Reading a minibinder interface on a bacterial methyltransferase

A phenylalanine on a β-strand is the landmark of this site, which lies on a methyltransferase from Gammaproteobacteria. An aspartate sits next to it, and nearby helices supply hydrophobic side chains. All effects on binding described here, like the structures, came from computation rather than measurement.

Target sequence: LELTRPFLTDLGVTNRQHELIPAMSRKWKQINKFIEVFSHALSSSPLKLDQPIKVADFGSGKGYLTFAIHDYLCNTLQAHGLVSGVELREDMVTLCNEAAAKLDHPGLTFAQGDV

Starting binder, 63 residues: GKYQFIFIQDKNGKIKAGIVRDKEEEGVKEVAYKFKDIEKVVEKYTKKDKSYASLAEEFLKNN

In silico complex, binder last:
């Protein structure tokens, strides 16, 4: 992933100069490790990149991985990614949907799960 | 919850891969590609933590 991605700044991973915030170094490493696994899973599946790809993320939390998945599909791979996050906490869902709209991530939405 | 479930689907919503991640250890536990294997993995981890158990199982039933 590129450090210059606006969602990283919005989520507090990078500062406004697109520099990694030192306290977030572990989070950044985990995001990239996950995207490597996601990329391998995608390439190992029968999915075709010339068709829409949907992703459902149960346990999206603050949205670090959910945003990274959407960015990877849409910006890195230039595919049509439709990504949804499901989170139990209503405040996290609201925050993530506001961020997705603010950052113009079409096809990225978050919904509250019920128990 | 302790576990995160990520499903990759085709344009019609058919599940083609599933990933289980441990949110506390921040690492992937399982990757599965066949629907029966995905079901087994989901069942295994929902028994350990029920935070998303019914939501993940219902999602599998409907897709």

The binder's first strand paired with the target strand running from Lys54 to that phenylalanine, Phe58. Its other strands lay against the helix bearing target Phe34, and its second helix approached Phe58 from another side. Each mutant was compared with the parent sequence, the best design up to that point. Changed residues always belong to the binder, and the residues they touch to the target.

Mutant 1 had histidine in place of Gln9, which paired with the backbone of Lys54, and arginine in place of Tyr52, a loop residue touching Phe58, Gly59, Glu87 and Leu88. It scored level with the parent sequence and was not kept. His9 preserved the pairing, while Arg52 made no lasting contact. The contacts do not explain why losing the tyrosine cost so little.

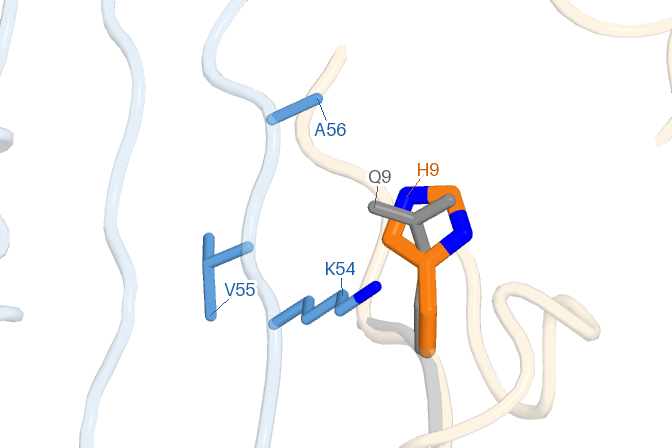
Histidine in place of Gln9 near target Lys54, Val55 and Ala56, with the old side chain gray, the new one orange and target residues blue. Dashes in these pictures mark polar contacts in a single prediction; the description keeps to bonds found in a majority of the models.

Mutant 2 put aspartate in place of Asn12, which had no stable contact, and proline in place of Tyr33, a loop residue resting on Ala41, Ser44 and Ser45. Predicted affinity fell, and the parent sequence stayed. Neither new residue engaged the target, and binder Glu26 lost its salt bridge to Lys27. Uncovering the helix end was a plausible cause.

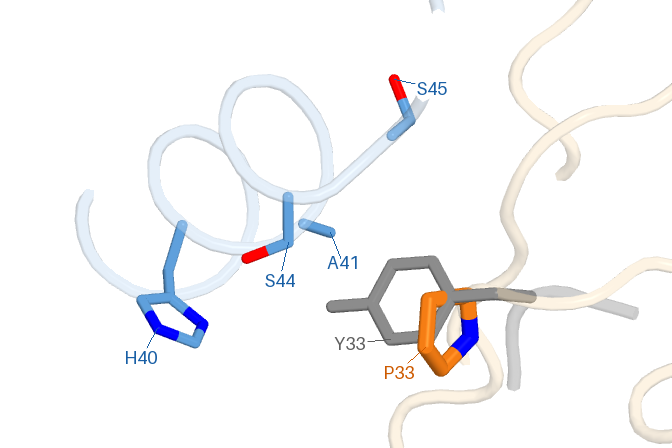
Proline in place of Tyr33, near target Ala41, Ser44 and Ser45.

Mutant 3 carried tyrosine in place of Phe5, whose backbone bonded to Phe58, and aspartate in place of Leu55, which lay in the second helix against Phe58, Gly113 and Asp114. It outperformed the parent sequence in silico and replaced it. Tyr5 kept the strand pairing; Asp55 kept the packing and added a hydrogen bond to the Asp114 backbone. That bond may have helped, although neither change was tested alone.

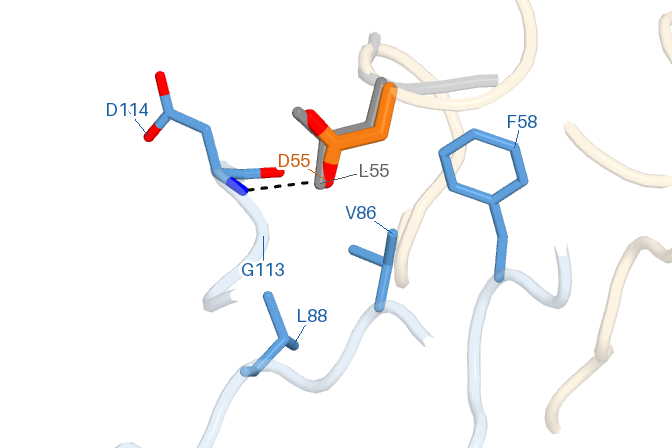
Aspartate in place of Leu55, near target Phe58, Gly113 and Asp114.

Mutant 4 had glutamate in place of Gln4, a first-strand residue hydrogen-bonded to Asp57 and the Gly59 backbone, and histidine in place of Tyr33, which rested on Ala41, Ser44 and Ser45. The pair was predicted to be neutral and was set aside. Glu4 lost both bonds and brought a like charge near Asp57, whereas His33 bonded to the Ala41 backbone. The effects may have cancelled, or both been small.

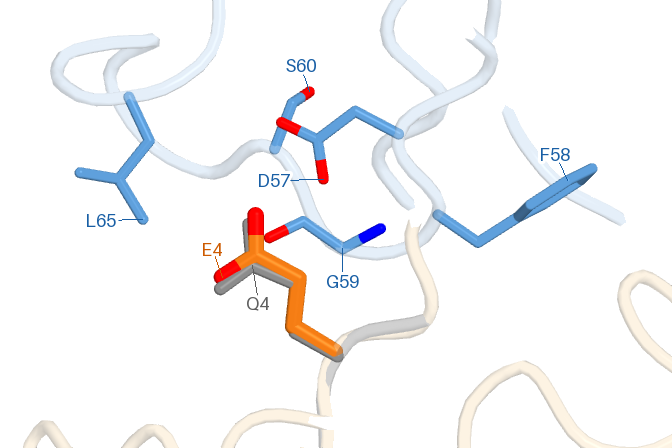
Glutamate in place of Gln4, near target Asp57 and Gly59.

Mutant 5 combined glutamate in place of Gln4, the partner of Asp57 and Gly59; phenylalanine in place of Ile6, which touched Phe34 and Asp57; and histidine in place of Lys16, which lay on Pro46 and Leu47. Predicted affinity held steady, so the parent sequence remained. The larger Phe6 also reached Leu65 and Ile69, and His16 kept the old contacts. Fuller hydrophobic packing perhaps offset the acid beside Asp57.

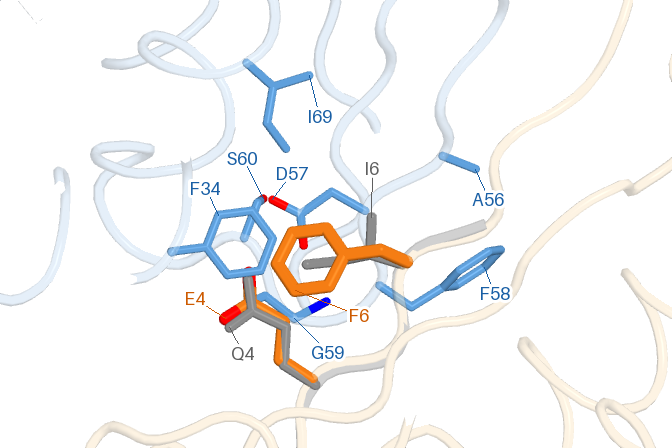
Glutamate in place of Gln4 and phenylalanine in place of Ile6, near target Phe34, Asp57, Gly59 and Ile69.

Mutant 6 had histidine in place of Gln9, opposite Lys54; tyrosine in place of Lys23, a loop residue bonded to the Gly59 backbone; and lysine in place of third-strand Glu26, which formed salt bridges with target Arg26 and Lys27. It scored far below the parent sequence and was dropped. His9 still paired, Tyr23 lost contact, and binder Lys26 only grazed Arg26. Mutant 1 had tolerated both His9 and the loss of Lys23's bond, so reversing the charge beside a basic patch was the likeliest cause.

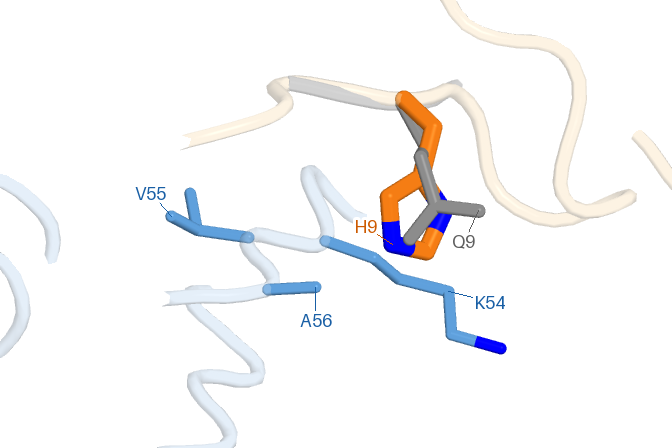
Histidine in place of Gln9, near target Lys54, Val55 and Ala56.

Mutant 7 placed leucine in place of first-strand Ile8, which sat among Phe38, Leu42 and Leu47, and histidine in place of Tyr33, on Ala41, Ser44 and Ser45. The changes were predicted to leave binding much the same and were not retained. Leu8 met the same partners, and His33 again bonded to Ala41. This hydrophobic patch apparently accepted either branched side chain.

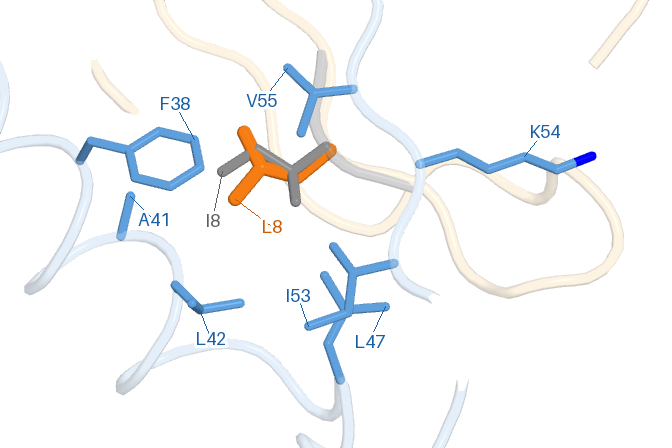
Leucine in place of Ile8, near target Phe38, Leu42 and Leu47.

Mutant 8 had glutamine in place of Lys23, bonded to the Gly59 backbone, and isoleucine in place of Ser54, a second-helix residue that brushed Asp114. Predicted affinity fell sharply, and neither change was kept. Gln23 preserved the bond, Ile54 had no stable contact, and binder Glu26 lost its bridge to Lys27. These modest shifts do not readily explain so large a fall.

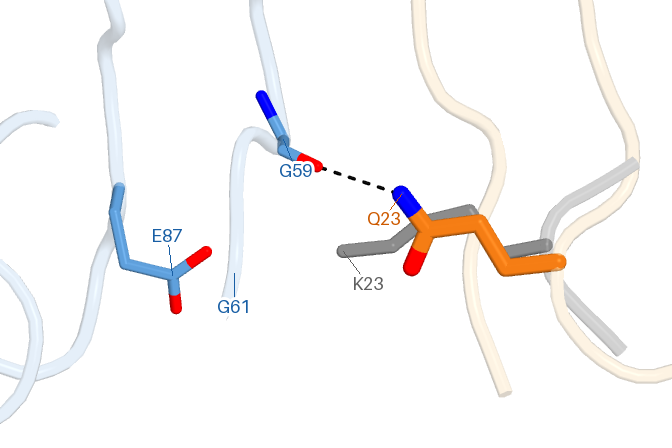
Glutamine in place of Lys23, near target Gly59 and Glu87.

Mutant 9 brought lysine in place of Gln4, bonded to Asp57 and Gly59; leucine in place of Ile6, on Phe34 and Asp57; and arginine in place of Glu25, a loop residue at the fringe of target Arg26. It badly underperformed in silico and was discarded. Leu6 added Phe38 and Val55 to its partners, but Lys4 lost both bonds and Arg25 made no lasting contact. Glu4 had lost the same bonds without a net penalty, so added positive charge was a more plausible cause.

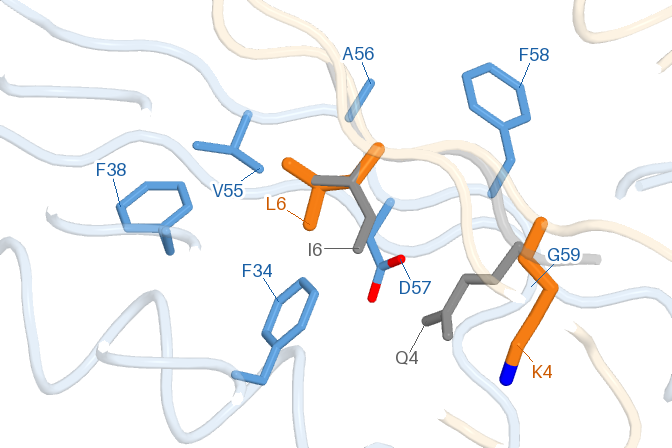
Leucine in place of Ile6 and lysine in place of Gln4, near target Phe34, Phe38, Asp57 and Gly59.

Mutant 10 had aspartate in place of Lys11, a loop residue engaging Gln51 and Pro52; methionine in place of Arg21, on Phe34 and Leu65; and isoleucine in place of Val28, on Phe34 and Val37. It scored about the same as the parent sequence, which stayed. Asp11 lost the bond to Gln51 but made a backbone bond to Lys54, while Met21 and Ile28 kept the old partners. Arginine had probably served mainly through its hydrocarbon stem, which methionine can mimic.

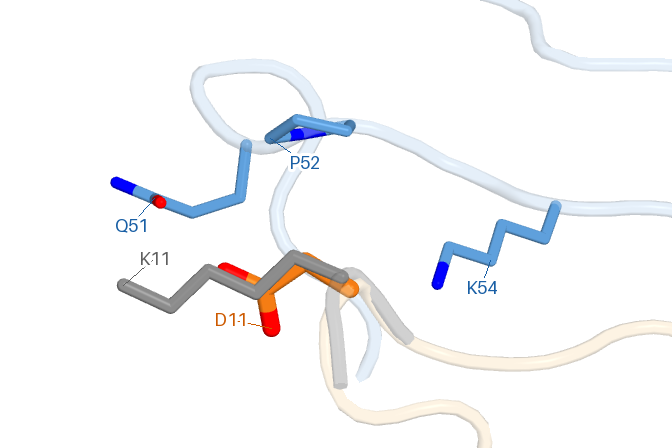
Aspartate in place of Lys11, near target Gln51, Pro52 and Lys54.

Mutant 11 carried tyrosine in place of Gln9, opposite Lys54, and two second-strand changes: valine in place of Ile19, on Phe34 and Phe38, and asparagine in place of Arg21, on Phe34 and Leu65. Together they were predicted to weaken binding greatly and were rejected. Tyr9 spread onto Val55 and Ala56, but Val19 traded Phe38 for Val37 and Asn21 lost Phe34. The shorter side chains probably covered the aromatic helix face less well.

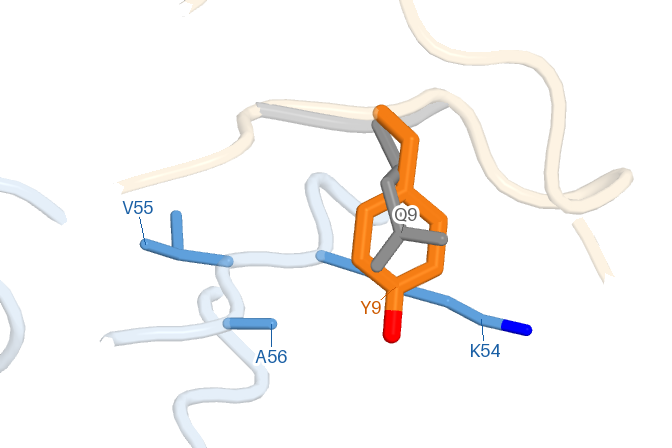
Tyrosine in place of Gln9, near target Lys54, Val55 and Ala56.

Mutant 12 had phenylalanine in place of Ile6, on Phe34 and Asp57; histidine in place of Tyr33, on Ala41, Ser44 and Ser45; and leucine in place of second-helix Phe59, on Ala56 and Phe58. Predicted affinity rose, and this became the parent sequence. Phe6 extended to Leu65 and Ile69, His33 bonded to the Ala41 backbone, and Leu59 touched only Phe58. Better filling at position 6 was a reasonable explanation, but no change was isolated.

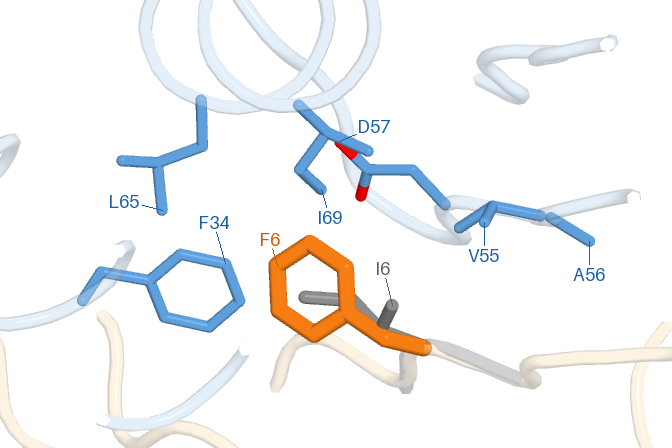
Phenylalanine in place of Ile6, near target Phe34, Asp57, Leu65 and Ile69.

Mutant 13 put glutamate in place of Tyr3, which skimmed Phe58 from the first strand, and arginine in place of second-strand Lys16, on Pro46 and Leu47. It scored far below the parent sequence and went no further. The complex could not be modelled reliably, so there were no contacts to explain the result.

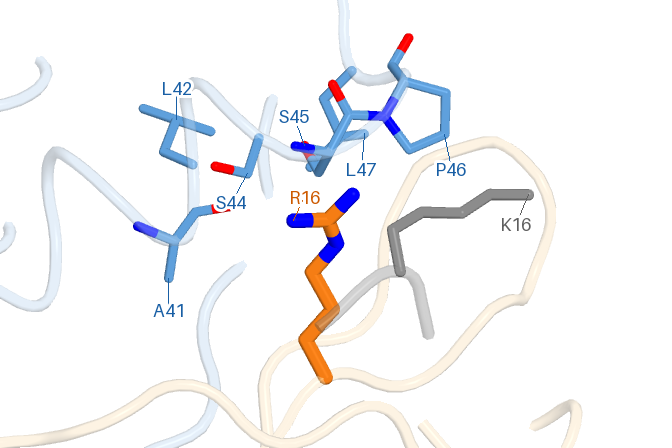
Arginine in place of Lys16, overlaid on the parent sequence's pose near target Pro46 and Leu47.

Mutant 14 had glutamate in place of Gln9, opposite target Lys54; glycine in place of binder Ser54, now resting on Asp114; and tyrosine in place of Leu59, on Phe58. The set was predicted to be strongly deleterious and was dropped. Glu9 kept the pairing, Tyr59 touched Ala56 and Phe58, and Gly54 lost contact. Glycine may also have loosened the helix, since it favors flexible backbones.

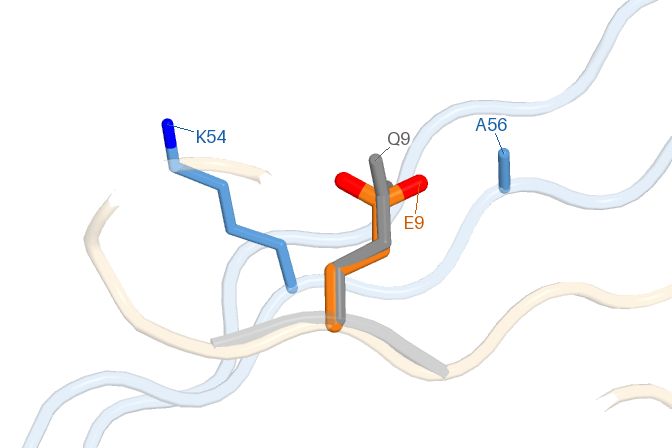
Glutamate in place of Gln9, near target Lys54 and Ala56.

Mutant 15 combined lysine in place of Gln4, bonded to Asp57 and Gly59; tyrosine in place of Lys11, bonded to Gln51; and glutamine in place of third-strand Val28, on Phe34 and Val37. Predicted affinity fell steeply, leaving the parent sequence standing. Lys4 and Tyr11 lost those bonds, and Gln28 left the hydrophobic patch, only brushing Arg26 and Gln30. A polar residue probably suited that patch poorly, though Lys4, shared with mutant 9, was also suspect.

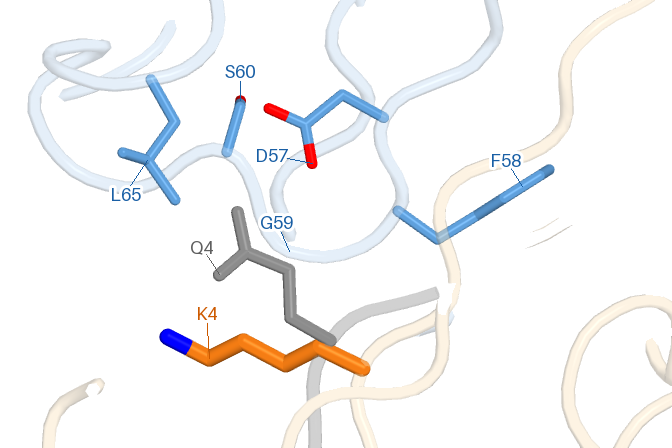
Lysine in place of Gln4, near target Asp57 and Gly59.

Mutant 16 had tyrosine in place of Asp10, a loop residue lightly touching Leu47, Pro52 and Lys54, and aspartate in place of His33, which bonded to Ala41 and lay on Ser44 and Ser45. It underperformed by a wide margin in silico and was not kept. No trustworthy binding arrangement emerged, so the cause remained open.

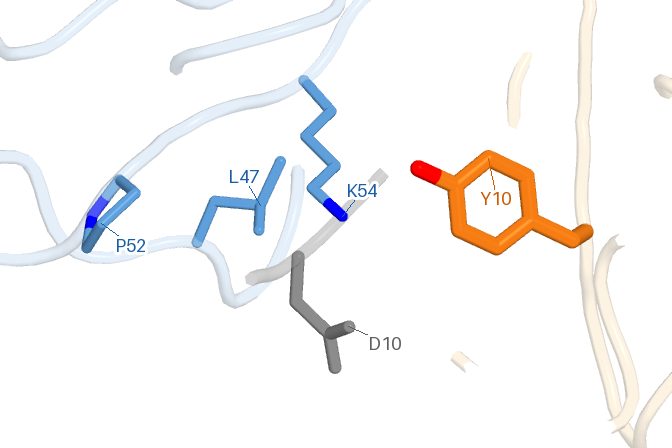
Tyrosine in place of Asp10, overlaid on the parent sequence's pose near target Leu47, Pro52 and Lys54.

Mutant 17 carried glutamate in place of Gln9, opposite Lys54, and tyrosine in place of His33, bonded to Ala41. The pair was predicted to be neutral, and the parent sequence stood. Glu9 kept the pairing, and Tyr33 packed on Ala41, Ser44 and Ser45 without the bond. Either ring therefore seemed adequate, and the fall in mutant 14 more likely arose from its helix changes.

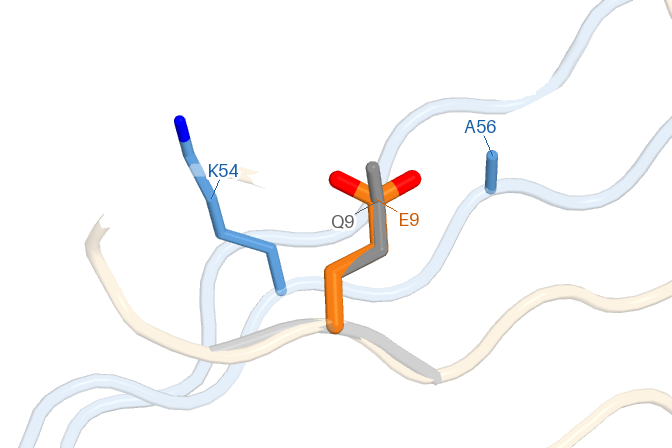
Glutamate in place of Gln9, near target Lys54 and Ala56.

The best design overall was mutant 12, which scored far above the starting binder and had a confidently predicted interface. It carried Tyr5 and Asp55 from mutant 3, together with Phe6, His33 and Leu59.

Final sequence: GKYQYFFIQDKNGKIKAGIVRDKEEEGVKEVAHKFKDIEKVVEKYTKKDKSYASDAEELLKNN

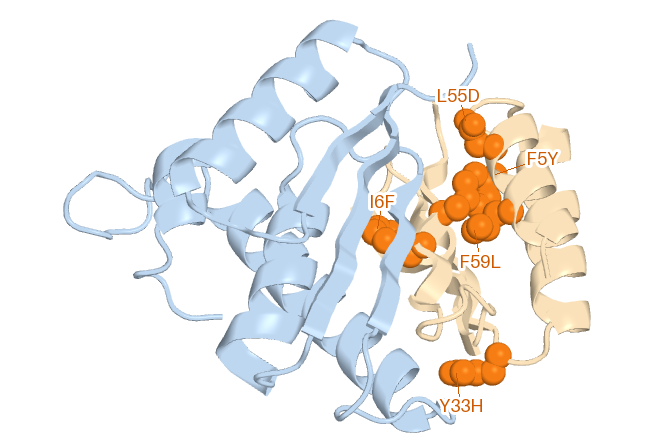
The final complex, with the target pale blue, the binder pale orange and side chains that differ from the start as orange spheres.

For this target, the predictions favor a strand whose backbone at binder positions 5, 7 and 9 pairs with target Phe58, Ala56 and Lys54. They favor hydrophobic cover for the target's Phe34 and Phe38 surface: phenylalanine at binder position 6, isoleucine or leucine at 8, isoleucine at 19, a long side chain at 21, and valine or isoleucine at 28. Around this core they favor glutamate at 26 facing the basic patch, histidine or tyrosine at 33, and serine at 54, aspartate at 55 and leucine at 59 in the helix that meets target Phe58 and Asp114.

The predictions disfavor lysine at binder positions 4 and 26, shorter side chains at 19 and 21, glutamine at 28, proline or aspartate at 33, and isoleucine or glycine at 54. Every mutant combined changes, so each of these preferences is an inference.